A minibinder against a DUF3343 protein from Gudongella

A proline at the end of an exposed strand marks the middle of the site on this target, a DUF3343 domain-containing protein from Gudongella. A helix flanks it on one side, and loops and further strands complete the surface. None of these binders was made or assayed, so every structure and binding effect described here is a prediction.

Target sequence: MKREEYGIITFESTHHAMAAESYLKGQGIFTKTIPTPRDITLSCGLSIMIIKDDIERVKEFRSKGDFRSKAIYSLVIEDGNRKLEMLE

Starting binder, 91 residues: EKKIKKFLKDYYGEFYDEFSGNAEEVKKQIEDLYKLVKDEKKRKLIKKALDFIDENDLSEIEKEKIYAVIGRIMSGSADEDFEKKFLEAIQ

This is the structural model for those sequences.
């Protein structure tokens, strides 16, 4: 059985997404640029995936205003089941 | 076409089936950002990728995935090895 846990950062605009990814890379945080996952609405079509272990650091950067974003989600995929939960 | 599918599966991994969005919206966003790219190497790679999408019979989900890879190249998150592998996949 395989369990995958991720953070998903969503944005108001692709400009914000590009700037955020550049910032996070500069902080040594592994990111992937992805299409916005299904079930997430009212966001631009690009999002950033991060690993579970980095979620709290990214939340801290966001709270300090180091990058602009719309929301941060937790995505868990386990045995073909997915659970998406807005964290902030 | 076969190479691009392998590239996308390698990149997306467990995320491969998480998308059902509209490729057209992402396309417009990527095309608008492309107008601002100044780096000649990136511009050539991105143009080739955009042409590849237009010239091949790809699903909307495949198109959406490739547009996001173009976004990664634009953001500066892709290194030379990633760009080389992507270029090989769209030839």
């Amino acid at each position: 059985m395989k369990r995958e846990e991720y953070g998903i950062i969503t944005f108001e605009s692709t400009h914000h997404a590009m700037a955020a990814e550049s910032y996070l890379k500069g902080q040594g945080i592994f990111t992937k640029t992805i299409p916005t996952p299904r079930d997430i609405t009212l966001s631009c079509g690009l999002s950033i995936m991060i690993i579970k272990d980095d979620i709290e650091r990214v939340k801290e950067f966001r709270s300090k205003g180091d990058f602009r974003s719309k929301a941060i989600y937790s995505l868990v995929i386990e045995d073909g089941n997915r659970k998406l939960e807005m964290l902030e | 076409e076969k190479k691009i599918k392998k590239f996308l599966k390698d990149y997306y991994g467990e995320f491969y089936d998480e998308f059902s969005g509209n490729a057209e919206e992402v396309k417009k966003q990527i095309e608008d950002l492309y107008k601002l790219v100044k780096d000649e190497k990136k511009r050539k790679l991105i143009k080739k990728a955009l042409d590849f999408i237009d010239e091949n019979d790809l699903s909307e989900i495949e198109k959406e995935k490739i547009y996001a890879v173009i976004g990664r190249i634009m953001s500066g998150s892709a290194d030379e090895d990633f760009e080389k592998k992507f270029l090989e996949a769209i030839q």

The binder initially laid Tyr11 and Tyr12, from its first helix, along the target's Lys32 to Pro35. The following loop reached the target's Tyr6, Met49 and Arg38, the second helix covered Gly45 and Leu46, and the fourth ran from Pro35 to Glu21. Each candidate was built from the best design so far, called the parent, and compared with it.

Phe19Tyr+Ser77Ala was predicted to improve binding. In the binder's loops, residue 19 left the target's Ile34 and Pro35 and only grazed Arg38, while Ala77 stayed against the target's Glu21 without serine's hydrogen bond. Binder Tyr12 gained a hydrogen bond to the backbone of target Thr33, and binder Phe15 shifted toward Ile34 and Pro37. The edited residues themselves lost contacts, so the benefit may have come from this resettling. Both edits were carried forward.

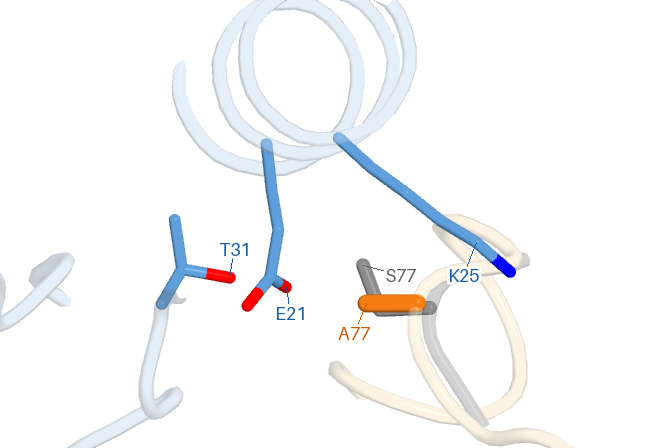
Ser77Ala near target Glu21, Lys25 and Thr31, with the old side chain gray, the new one orange and target residues blue. In every panel, a dashed line is a polar contact in that particular model; the description keeps to bonds found in a majority of the models.

Glu14Pro+Ala68Tyr was predicted to weaken binding greatly. The loop proline touched the target's Tyr6 but gave up a salt bridge to Lys2. On the fourth helix, Tyr68 reached the target's Leu46 and bonded to the Gly45 backbone, while binder Tyr12 lost its bond to Thr33. Either a stiffened loop or bulk in alanine's place could have been responsible.

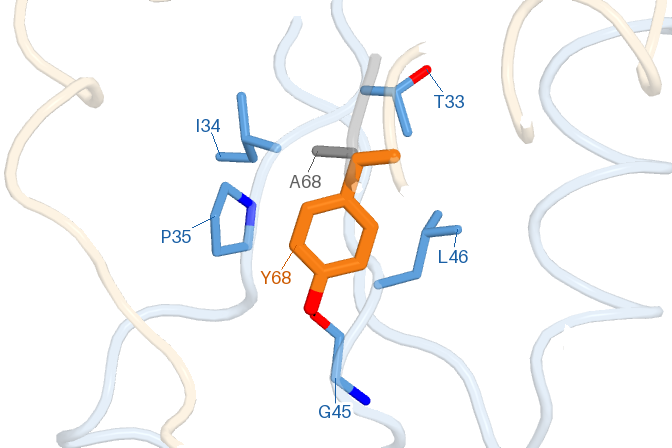
Ala68Tyr with target Thr33, Ile34, Pro35, Gly45 and Leu46.

Tyr11Arg+Gln29Leu was predicted to be severely damaging. In the parent, Tyr11 lay against the target's Lys32 and bonded to it through its own backbone, and Gln29 rested on target Thr14. The candidate could not be placed reliably, so its contacts were unknown, although arginine beside a lysine might have been repelled.

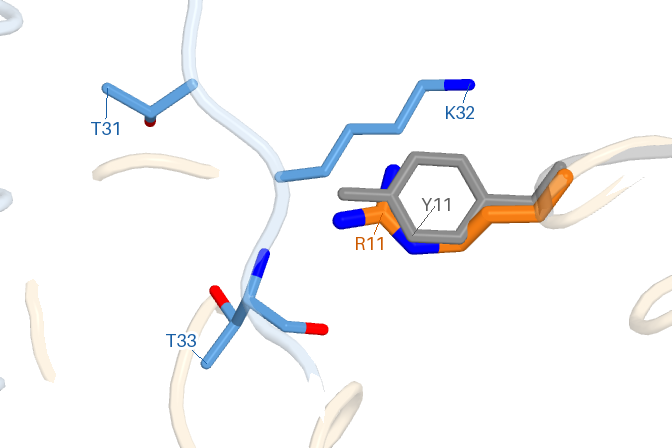
Tyr11Arg, overlaid on the parent's pose, with target Thr31, Lys32 and Thr33.

Arg72Ser was predicted to impair binding sharply. From the fourth helix, arginine had formed a salt bridge with the target's Glu21 and a hydrogen bond to the Thr31 backbone. Serine exchanged both for a bond to target Thr33, and was probably too short to fill the space beside Glu21.

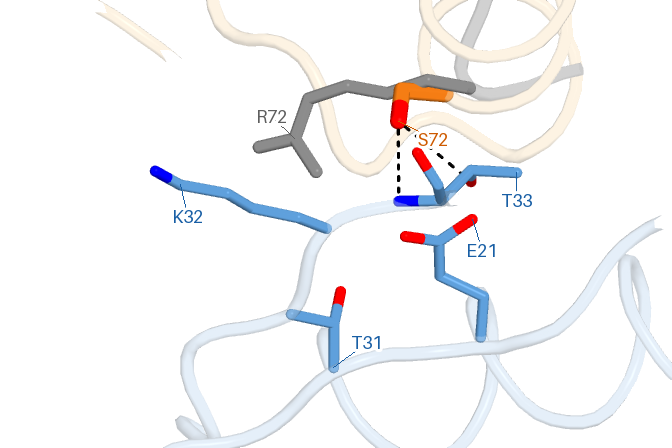
Arg72Ser with target Glu21, Thr31, Lys32 and Thr33.

Asn22Gln+Val26Ile+Gln29Glu was predicted to strengthen binding. In the loop, the longer Gln22 moved its hydrogen bond from the target's Gly45 backbone to that of Ser43. On the second helix, Ile26 covered target Gly45 and Leu46 as valine had, and Glu29 added bonds to the side chain and backbone of Thr14. A carboxylate suits such donors at the start of a helix, though no edit was tried alone. This became the parent.

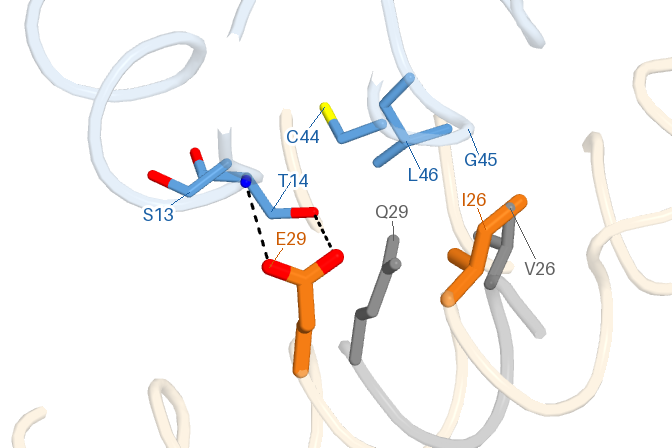
Gln29Glu and Val26Ile with target Ser13, Thr14, Cys44, Gly45 and Leu46.

Ser20Asp was predicted to weaken binding. This loop serine had paired backbone to backbone with the target's Thr36 and touched Gly45. Aspartate hardly met the target, merely brushing Arg38, and binder Tyr19 lost its own backbone bond to Arg38. The charge apparently could not repay the disturbed backbone pairing.

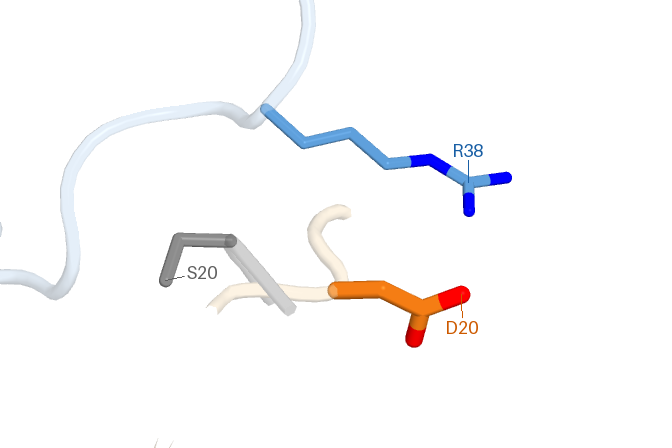
Ser20Asp near target Arg38, with the old binder overlaid on the new pose.

For Ala68Val+Gly71Glu+Ser75Val, all on the fourth helix, binding was predicted to be much weaker. Val68 added contacts with the target's Pro35 and Leu46, Glu71 pressed against nonpolar Met18 and Leu46, and Val75 could not keep serine's bond to Glu21. Binder residues 12, 19 and 20 also lost bonds to the target's backbone, suggesting that the added bulk shifted the whole fit.

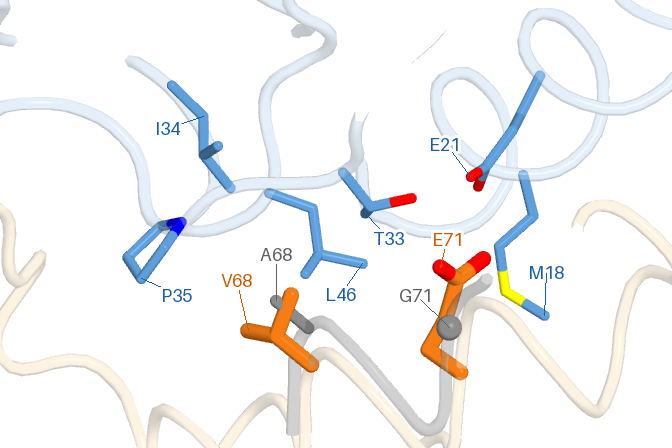
Ala68Val and Gly71Glu with target Met18, Glu21, Thr33, Ile34, Pro35 and Leu46.

Ile61Val+Lys65Leu+Arg72Ser, on the same helix, was predicted to be damaging. Residue 61 made no lasting target contact in either form, and Leu65 met the target's Pro35 as lysine had. Ser72 again traded Glu21 and Thr31 for Thr33, the likeliest cause. The penalty was milder than for Arg72Ser alone on an earlier parent, which the contacts did not explain.

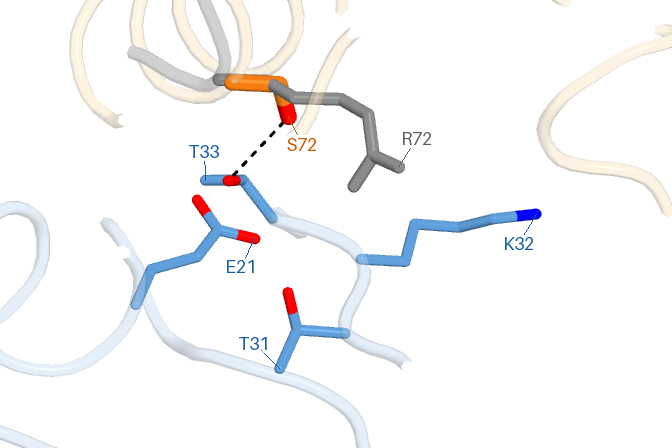
Arg72Ser in this candidate, with target Glu21, Thr31, Lys32 and Thr33.

Phe15Leu was predicted to be advantageous. The loop phenylalanine had touched the target's Tyr6, Ile34, Met49 and Leu75, whereas leucine kept only Tyr6 and Met49. An unfavorable approach between binder Glu14 and target Glu4 also disappeared. Perhaps the smaller hydrophobic side chain let the loop sit more comfortably. Leu15 was retained.

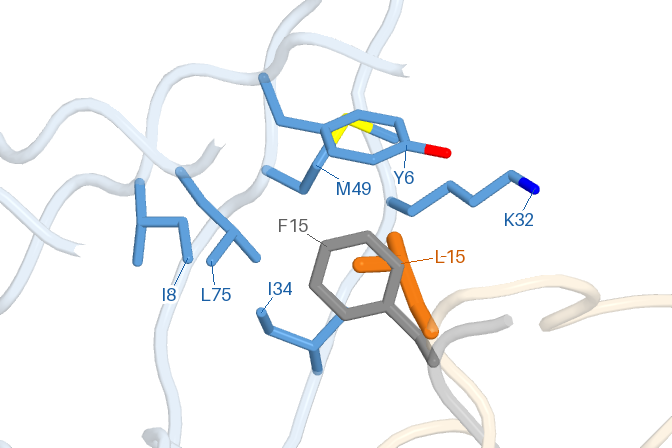
Phe15Leu with target Tyr6, Ile8, Lys32, Ile34, Met49 and Leu75.

Glu18Asp+Tyr19Glu+Tyr67Val was predicted to impair binding heavily. Asp18 preserved the salt bridge to the target's Arg82 but moved from Pro37 to Arg38. Glu19 still bonded to Arg38 through its backbone, without tyrosine's packing, and residue 67 stayed peripheral to target Leu46. Binder Ser20 came away from Thr36, so a displaced loop was a plausible cause.

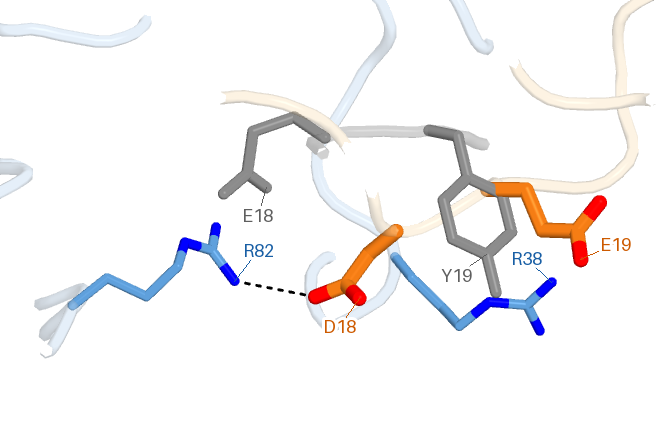
Glu18Asp and Tyr19Glu near target Arg38 and Arg82, with the old binder overlaid on the new pose.

Gly71Tyr was predicted to weaken binding severely. Glycine had scarcely reached the target from the fourth helix, whereas tyrosine packed against Ala17, Met18, Thr33 and Leu46 and bonded to the target helix's backbone. Meanwhile binder Tyr19 and Ser20 lost their backbone pairing with Arg38 and Thr36. The ring seemed to act as a wedge, gaining local contacts at the loop's expense.

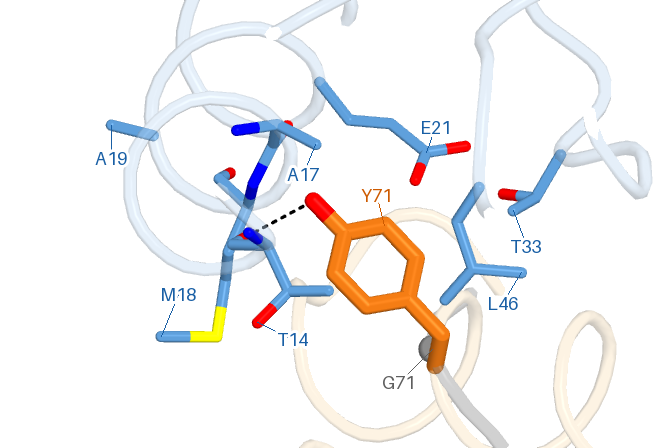
Gly71Tyr with target Thr14, Ala17, Met18, Ala19, Glu21, Thr33 and Leu46.

Leu15Val+Ile26Tyr+Arg72Glu was predicted to be highly damaging. Val15 left the target's Tyr6 and Met49 for Ile77, and Tyr26 extended to Pro35 and bonded to the Gly45 backbone. Glu72 put a negative charge beside target Glu21, where the salt bridge had been. That repulsion was a likely contributor, but the binder loop also lost its backbone pairing.

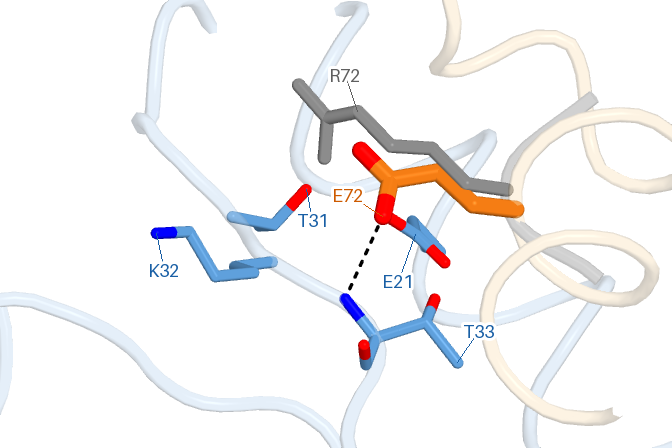
Arg72Glu with target Glu21, Thr31, Lys32 and Thr33.

With Ile26Leu, binding was predicted to weaken. Both isomers covered the target's Gly45 and Leu46 from the second helix, so the contacts offered no explanation. Isoleucine's branching near the backbone may simply have fitted better.

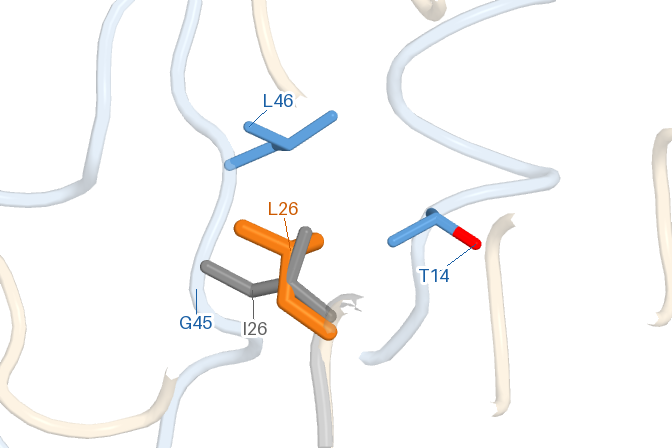
Ile26Leu with target Thr14, Gly45 and Leu46.

Tyr12Glu+Glu64Arg was predicted to impair binding drastically. Tyr12 had rested on the target's Ile34 and bonded to the Thr33 backbone, while Glu64 touched Pro35. No dependable binding arrangement emerged for the candidate. Replacing a ring with a charge over Ile34 looked costly, but the reversal at 64 could also have mattered.

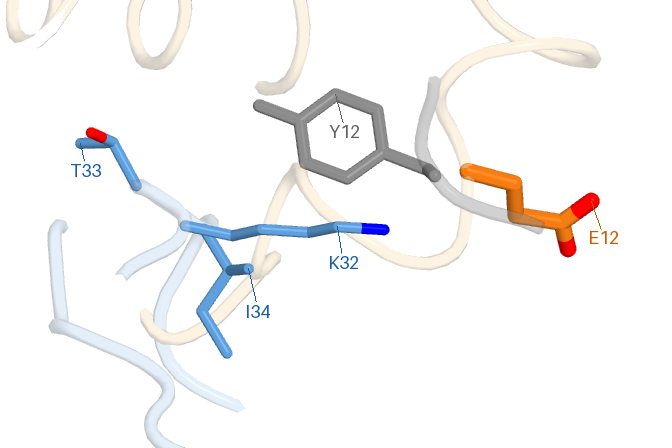
Tyr12Glu, overlaid on the parent's pose, with target Lys32, Thr33 and Ile34.

Gln22Asn+Arg72Ser+Ala77Ser was predicted to weaken binding considerably. Asn22 no longer held the target's Gly45, Ser72 again gave up Glu21, and binder Glu18 lost its salt bridge to Arg82. Ser77 recovered its hydrogen bond to target Glu21, evidently without making up for these losses.

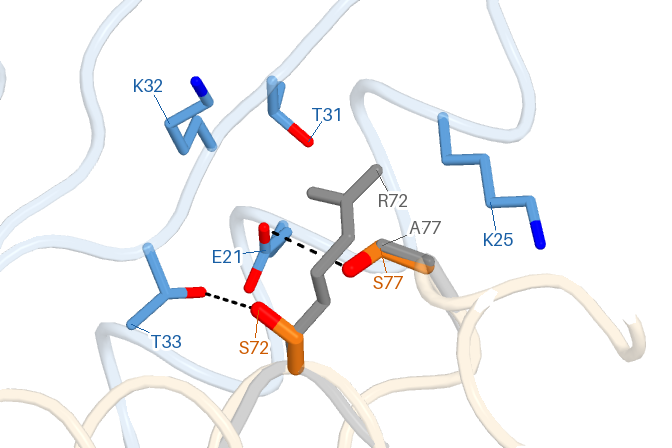
Arg72Ser and Ala77Ser with target Glu21, Lys25, Thr31, Lys32 and Thr33.

Glu14Arg+Ser75Gly+Ala77Glu was predicted to be very damaging. Arg14 gained a salt bridge to the target's Glu4, but Gly75 abandoned Met18 and Glu21, and Glu77 left Glu21 and barely reached Lys25. Binder Gly76 lost its backbone bond to Lys25 too. Releasing the target's helix probably outweighed the new charge pair.

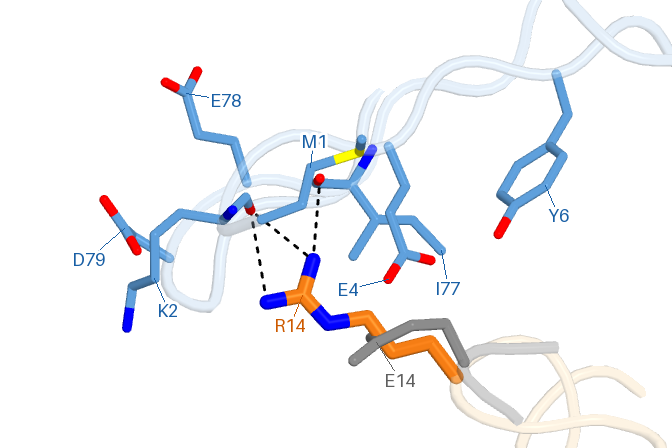
Glu14Arg with target Met1, Lys2, Glu4, Tyr6, Ile77, Glu78 and Asp79.

Arg72Tyr was predicted to be tolerated, with essentially no change in binding. Tyrosine lost the salt bridge and the bond to the target's Thr31 but packed against Glu21. Set beside the serine candidates, this suggested that a large side chain reaching Glu21 mattered more than positive charge itself. The parent kept Arg72.

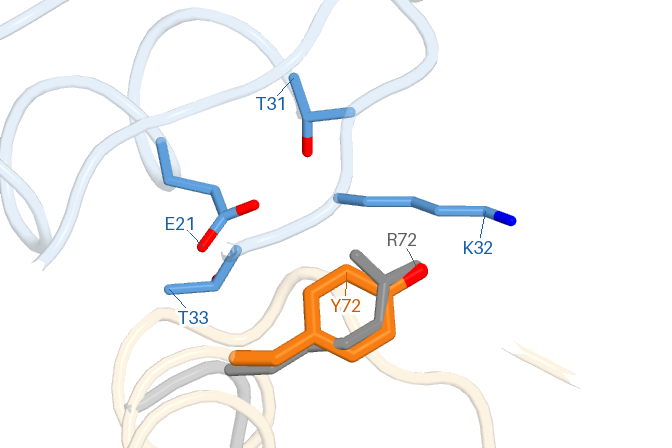
Arg72Tyr with target Glu21, Thr31, Lys32 and Thr33.

The best design carried Phe15Leu+Phe19Tyr+Asn22Gln+Val26Ile+Gln29Glu+Ser77Ala. It had a confidently modelled interface and was predicted to bind far better than the starting binder.

Final sequence: EKKIKKFLKDYYGELYDEYSGQAEEIKKEIEDLYKLVKDEKKRKLIKKALDFIDENDLSEIEKEKIYAVIGRIMSGAADEDFEKKFLEAIQ

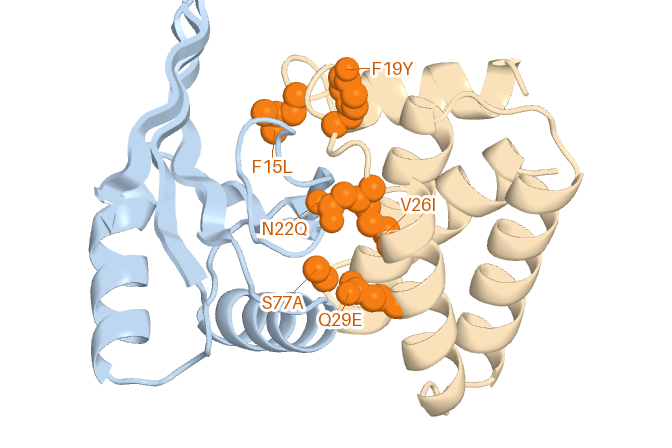
The final complex, with the target pale blue, the binder pale orange and side chains that differ from the start as orange spheres.

The predictions favored a binder that followed the target's exposed backbone, with Tyr11 and Tyr12 along target Lys32 to Ile34, and Tyr19 and Ser20 paired with Arg38 and Thr36. Binder position 15 did best with leucine against target Tyr6 and Met49, position 26 with isoleucine over Gly45 and Leu46, and position 72 with arginine or tyrosine beside Glu21. Binder Glu29 at target Thr14, Glu18 at Arg82 and Ser75 at Glu21 supplied polar contacts, although these choices, like the tyrosines, were only varied in combination.

The predictions disfavored bulk at binder position 71 and probably 68, aspartate at 20, and serine or probably an acid at 72. Extra contacts offered little when the binder's loop lost its backbone pairing with the target.